Nanobody mutations against a Micrococcaceae phosphodiesterase

The site on this Micrococcaceae phosphodiesterase posed a problem of mixed chemistry. Its strands and adjoining loops placed acidic and basic side chains beside small nonpolar patches, so a binder had to cover those patches while finding partners for the polar groups it shielded from water. All structures and binding judgments here came from computation, not experiment.

Target sequence: MTPAPVSAVLGTVATAPFAVLKRFRPHRPIHTEGAGLEGTLLRTGGASGIRWIDEPGQDPVRARFSRSFGFPHGWPDILGLALRVPGAEPGDRADVLLATAGEGRLSRFVPTFHRRVPESAFASFMPYRGDRGPVLVAARPESREQPLATSPDSFRQSLAGNPWVLDLLWATPTGPWQRFGTLELRPGAPFGPDERFDPLLNVPVGARNYGWTHRLREPSYTLARTPRERPGRA

Starting nanobody, numbered sequentially along the chain: QVQLQESGGGLVQAGGSLRLSCAASGSISSMYSTTWYRQAPGKQREWVATMTSSGRTAYASSVEGRFTLSRDNAKNTVYLQMNSLKPEDTAVYYCNLSLRKGFYWGQGTQVTVSS

Co-folded model of the target and the binder:
Amino acid sequence: MTPAPVSAVLGTVATAPFAVLKRFRPHRPIHTEGAGLEGTLLRTGGASGIRWIDEPGQDPVRARFSRSFGFPHGWPDILGLALRVPGAEPGDRADVLLATAGEGRLSRFVPTFHRRVPESAFASFMPYRGDRGPVLVAARPESREQPLATSPDSFRQSLAGNPWVLDLLWATPTGPWQRFGTLELRPGAPFGPDERFDPLLNVPVGARNYGWTHRLREPSYTLARTPRERPGRA
Amino acid sequence: QVQLQESGGGLVQAGGSLRLSCAASGSISSMYSTTWYRQAPGKQREWVATMTSSGRTAYASSVEGRFTLSRDNAKNTVYLQMNSLKPEDTAVYYCNLSLRKGFYWGQGTQVTVSS
């Protein structure tokens, strides 16, 4: 498998807008305008080479739905879905960050803009390292009678009594998406101001990062000249 | 306060059937998930099956095709129908109810499948 220059380019493109947003809202480890969610992440298994994907079971999940740029309501935005599930050891966690993307072999690396929650996938963009090579993760919403709005209050209100259900998918960088589970989410408590997602350190059970993934993160540090700390990560 | 009552376990010959029940009482919503686990002596607890709040089901590969989940929302009860039982299915079966504030576990019900 050759290195993934497409993944490197897409990773840089995907992180640049996020880094700009962090520059205007420093000291917030999690996006300020989002909907806190909770529920069940059900895994039915797969053949990805990552234990979290391949071993059937269920995880409690906390999640956050957000607009990545925070544009005014009604404007298109890249939509984010951050998942937090248990890690390998008690007290550990895994953070999976997903954002709206295309679903094709190339378009899965291109973020997409939406005014309403689409039925297309939220994807990880950067592959995880598994025992059988690189693995992408995605969550594809099931169809709803009416599309969900993207403002946090409207989003939470639409889910009261009517959970948000997504198919969990994995793929190799160029392969077909394969289902490994279901994500079922309801409104939940907001994340606290000191809580942070760290998808590079908090990887799913049995997954690792590629070394070049850390280099993709460096452009956001270059753009963010503010002091950025990880206080909850001793 | 949520309480779970498991029932339906027992002794059965190989090839037989049992139906386990997990009845929830107290101030609950039926909107989360119900999961069955099992633990054989000397083994780690094993996931068996889950029904989500929307009614979706999933099964461990060792039981798929033989075990079926169903639910009676009026009684807040989830059933596990276990057919074509094998001695390997012998275990204590635990019901787990996932709610907003956490997990609730039953005390377990013994299932024994004789050769």

In the starting model, the binder's CDR2 loop gathered hydroxyl groups around target Glu184, while CDR1 met target Thr40 and Arg186. CDR3 reached target Glu38 and Pro60, and framework residues lay against the target stretch from Pro56 to Gln58. Each candidate was made from, and compared with, the best design so far, called the incumbent.

The first candidate carried Arg100→Asn in CDR3, and predicted affinity fell sharply. The arginine had packed against target Glu38 and formed a salt bridge with it. Asparagine is shorter and neutral, so it could not supply that charge pair, but the candidate had no reliable modelled position in which to check the cause.

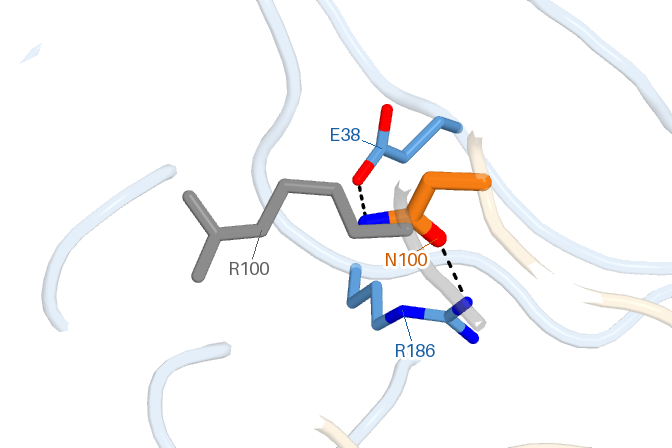
Arg100→Asn near target Glu38 and Arg186, with the old side chain in gray, the new one in orange and target residues in blue. Here and below, any dashes link polar atoms that lie close in one sampled model; only those that persist from model to model count as bonds in the text.

Arg100→His was strongly disfavored by the calculation. Histidine has less reach than arginine and is mostly uncharged at neutral pH, which plausibly made it a poor partner for target Glu38. Its contacts could not be assigned with confidence, and the starting design remained the incumbent.

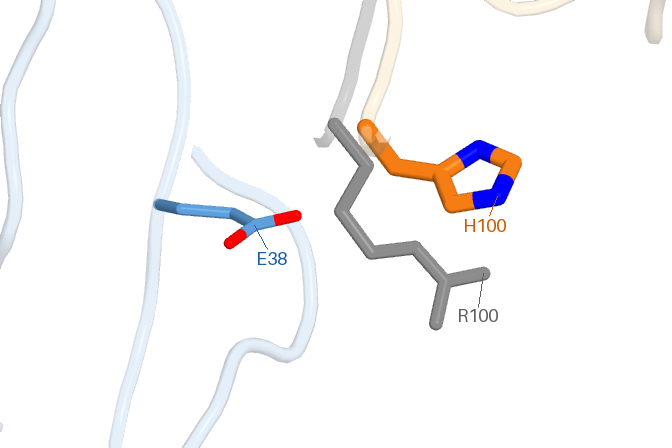
Arg100→His beside target Glu38, with the variant laid onto the earlier design's pose.

Lys101→Ser, also in CDR3, was superior by the score and was carried forward. Neither side chain held a steady contact with the target. The binder shifted, however: its Trp47 gained packing against target Leu42, while hydrogen bonds from its Ser33 to target Thr40 and from its Ser53 backbone to target Glu184 disappeared. The benefit may have been indirect, as these contacts did not clearly explain it.

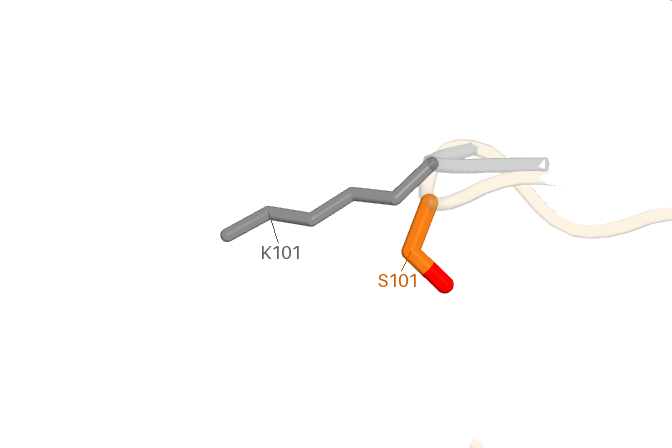
Lys101→Ser, with the old binder laid onto the new pose and no target residue near enough to draw.

With Met31→Ile in CDR1, predicted affinity rose, and the mutation joined Ser101 in the incumbent. The methionine's backbone had hydrogen-bonded to target Arg186, whereas isoleucine made no lasting contact. The contacts therefore did not account for the gain, although a beta-branched residue might have steadied the loop.

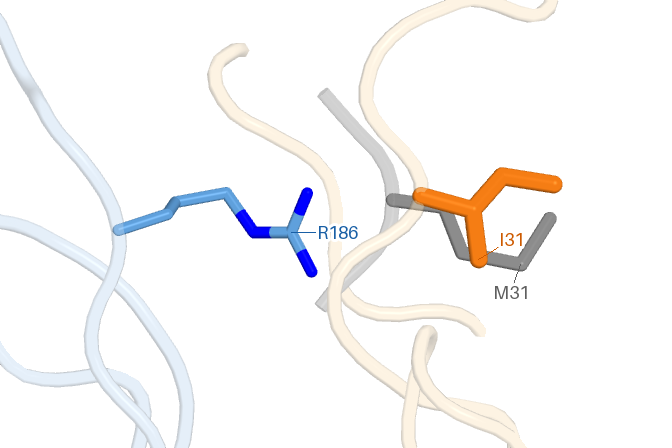
Met31→Ile near target Arg186.

The candidate with Arg56→Ser in CDR2 was expected to be a much weaker binder. Arginine had formed a salt bridge with target Glu142 and rested against target Val165. No dependable complex emerged with serine, which probably lacked both the charge and the length to serve this part of the site.

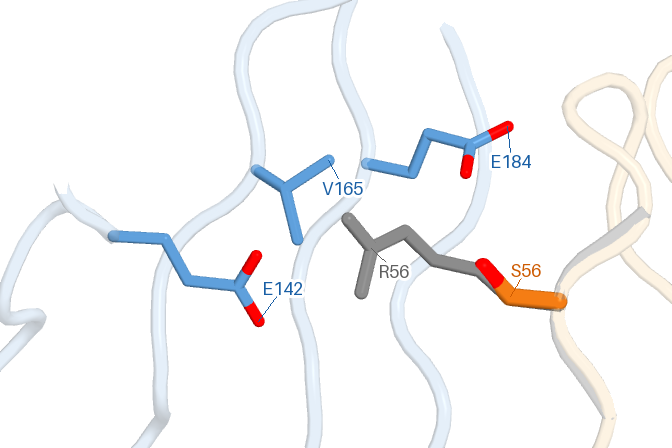
Arg56→Ser laid onto the earlier design's pose, with target Glu142, Val165 and Glu184.

Thr52→Ser in CDR2 was far inferior by the score. Threonine had both hydrogen-bonded to target Glu184 and packed against it. Serine keeps the hydroxyl but lacks the methyl group, which suggested that the methyl helped to fill space or aim the hydrogen bond. The candidate's placement was too uncertain to confirm this.

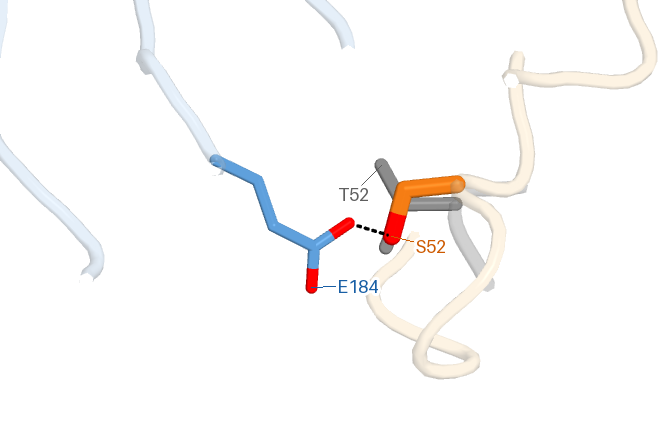
Thr52→Ser beside target Glu184.

Tyr32→Arg in CDR1 lowered predicted affinity greatly. In the incumbent, the tyrosine hydrogen-bonded to target Glu38, lay against Glu38 and Gly39, and bonded through its backbone to target Thr40. Arginine might seem a natural partner for a glutamate, but it yielded no trustworthy arrangement. Positive charge apparently could not replace a flat ring tipped with a hydroxyl.

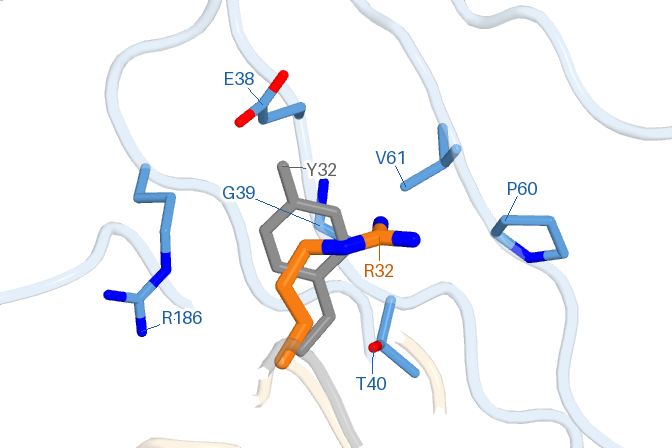
Tyr32→Arg laid onto the earlier design's pose, among target residues including Glu38, Gly39, Thr40 and Arg186.

The calculation strongly disfavored Ser98→Gly in CDR3. Serine had only grazed target Gln58 and Pro60, and glycine kept no steady contact. Binder Ser33 and Thr35 gained hydrogen bonds to target Gln58, while Ser33 lost its packing against target Thr40. These changes hardly explained so large a loss; glycine may have made the loop too flexible.

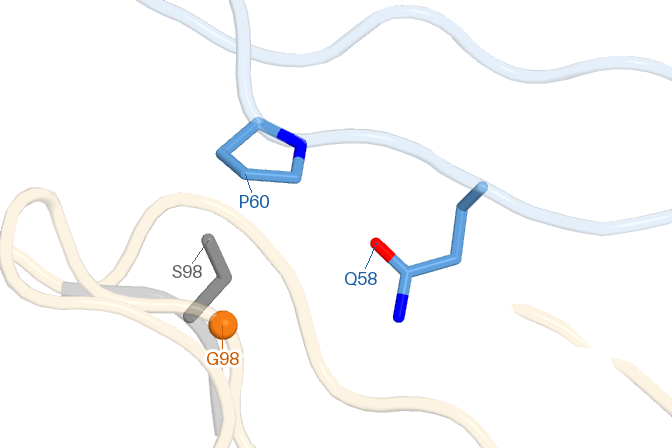
Ser98→Gly near target Gln58 and Pro60.

Ser98→Tyr was expected to give a stronger binder, and this candidate became the incumbent. Where serine had scarcely reached the surface, tyrosine packed against target Gly39 and Pro60. Glycine leaves the backbone exposed and proline offers a nonpolar ring, so an aromatic side chain probably suited the patch.

Other contacts moved as well. Binder Thr50 gained packing with target Gln58, and binder Thr52 with target Leu42, while binder Arg56 came near the like charge of target Arg179. The binder lost the Tyr32 backbone bond to target Thr40, along with packing from Thr35 to target Gln58 and from Trp47 to target Leu42.

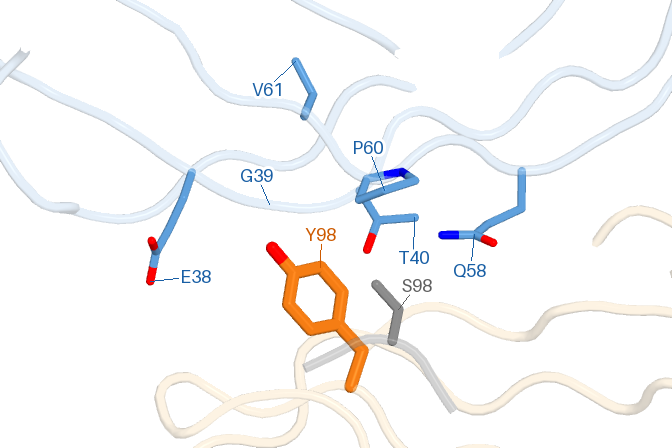
Ser98→Tyr among target residues including Gly39, Gln58 and Pro60.

Tyr32→Gly caused a steep fall in predicted affinity. By this stage the tyrosine hydrogen-bonded to target Glu38 and packed against both Glu38 and Arg186. Glycine removed the whole side chain, and the binder could not be placed reliably. Together with the arginine result, this suggested that the position depended on tyrosine's particular shape and chemistry.

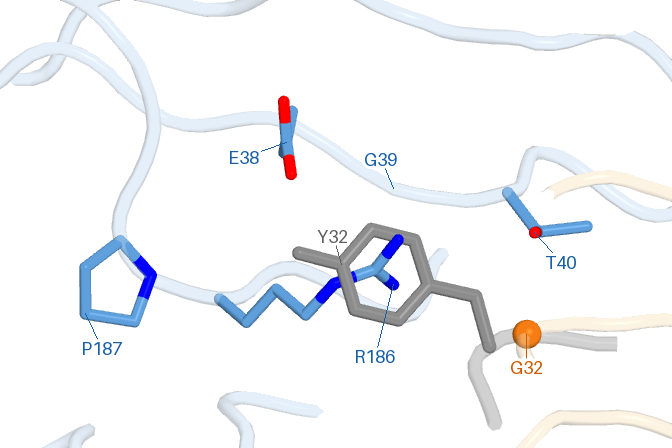
Tyr32→Gly with target Glu38, Gly39, Thr40, Arg186 and Pro187.

Ser30→Thr in CDR1 scored about level with the incumbent and was not retained. A glancing contact with target Arg186 became fuller packing, but the added contact seemed to be worth little.

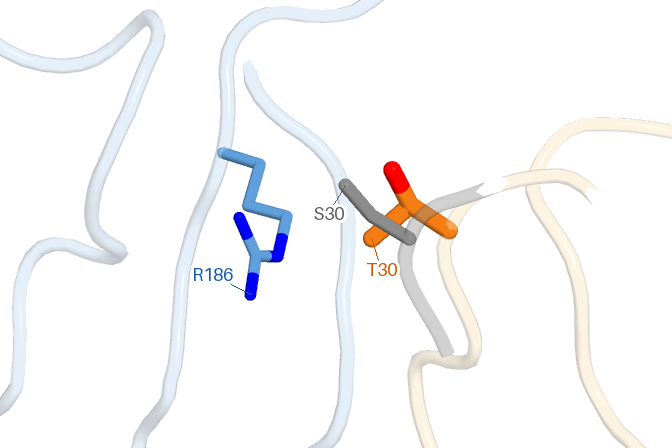
Ser30→Thr beside target Arg186.

Thr50→Ser in CDR2 left predicted affinity essentially unchanged, so threonine stayed. Threonine had packed against target Leu42 and Gln58, and serine kept only the Gln58 contact. Binder Tyr98 gained a hydrogen bond to the backbone of target Gly39, while binder Ser33 lost one to target Thr40. The methyl group appeared dispensable here, unlike that of binder Thr52.

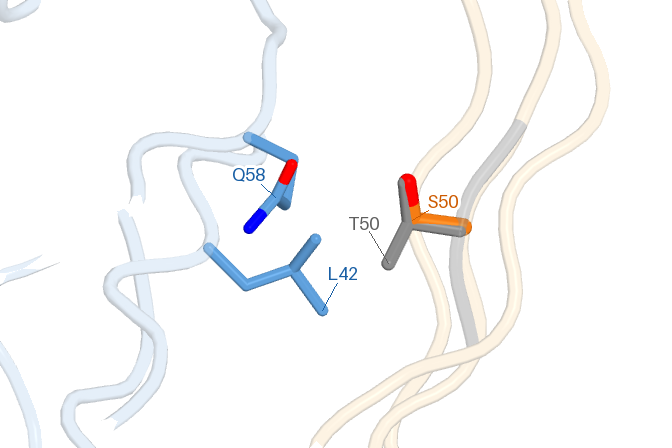
Thr50→Ser with target Leu42 and Gln58.

Arg100→Ser was neither favored nor disfavored by the calculation, and the incumbent stood. Arginine had made a salt bridge with target Glu38 and a hydrogen bond to the backbone of target Pro187, whereas serine merely brushed Glu38. Lost charge alone therefore could not explain all the results at this position. A small serine may have fitted where asparagine and histidine did not, or the mutations adopted since then may have reduced reliance on the salt bridge.

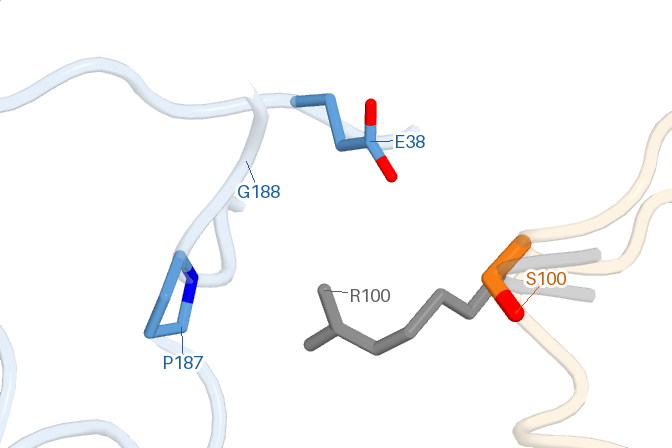
Arg100→Ser near target Glu38, Pro187 and Gly188.

Ser54→Arg in CDR2 was about equal by the score and was not carried forward. Serine had hydrogen-bonded to target Glu184 through both side chain and backbone. Arginine kept the backbone bond, packed against target Pro163 and Glu184, and hydrogen-bonded to target Asn162, while binder Ser53 regained its backbone bond to Glu184. These additions may only have offset the lost hydroxyl and the cost of ordering a long side chain.

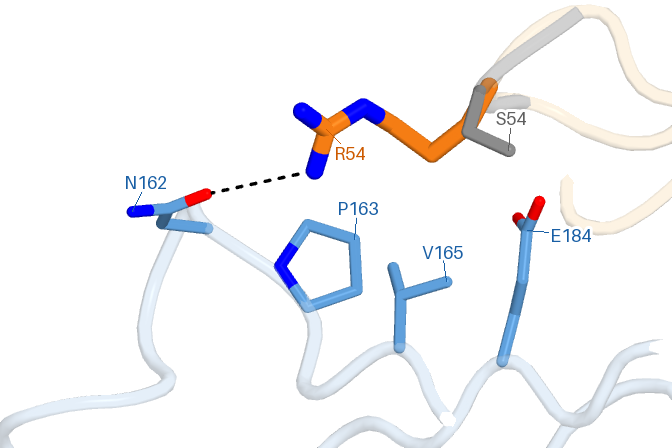
Ser54→Arg with target Asn162, Pro163, Val165 and Glu184.

With Thr50→Val, the nanobody was expected to be a far weaker binder. Threonine had lain against target Leu42 and Gln58, and the valine candidate had no convincing modelled complex. Valine is nearly the same shape but has a methyl in place of the hydroxyl. Since serine was tolerated, the hydroxyl probably mattered, although no hydrogen bond from it to the target was seen.

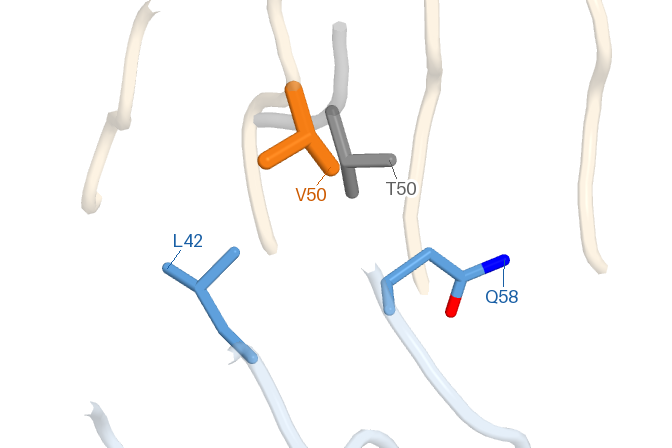
Thr50→Val with target Leu42 and Gln58.

The best design overall combined Met31→Ile, Ser98→Tyr and Lys101→Ser. It was far superior to the start by the score, and its interface was predicted with confidence.

Final sequence: QVQLQESGGGLVQAGGSLRLSCAASGSISSIYSTTWYRQAPGKQREWVATMTSSGRTAYASSVEGRFTLSRDNAKNTVYLQMNSLKPEDTAVYYCNLYLRSGFYWGQGTQVTVSS

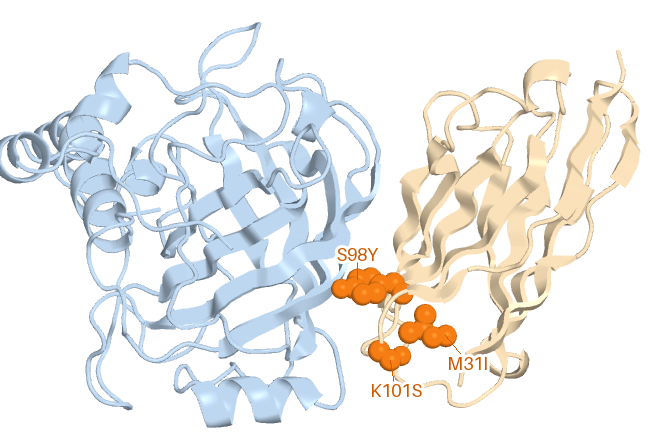
The final complex, with the target in pale blue, the binder in pale orange and the side chains of Ile31, Tyr98 and Ser101 as orange spheres.

Overall, the predictions favored aromatic cover beside a closely fitted polar network. Binder Tyr32 served target Glu38 and Arg186, Tyr98 covered target Gly39 and Pro60, and the untested Phe103 and Trp47 lay against target Pro60 and Pro56, respectively. Target Glu184 was held by the hydroxyls of binder Thr52, Ser53 and Ser54, with threonine preferred at 52 and arginine tolerated at 54. Binder position 56 suited a long positive side chain reaching target Glu142 and Asp167, and position 50 a small one with a hydroxyl. Ile31 and Ser101 were favored without steady contacts of their own.

The calculations argued against serine at binder positions 52 and 56, valine at 50, arginine at 32, and glycine at 32 or 98. At position 100, asparagine and histidine were disfavored in the starting design, while serine was tolerated in the final one. Extra contacts from positions 30 and 54 brought no predicted gain.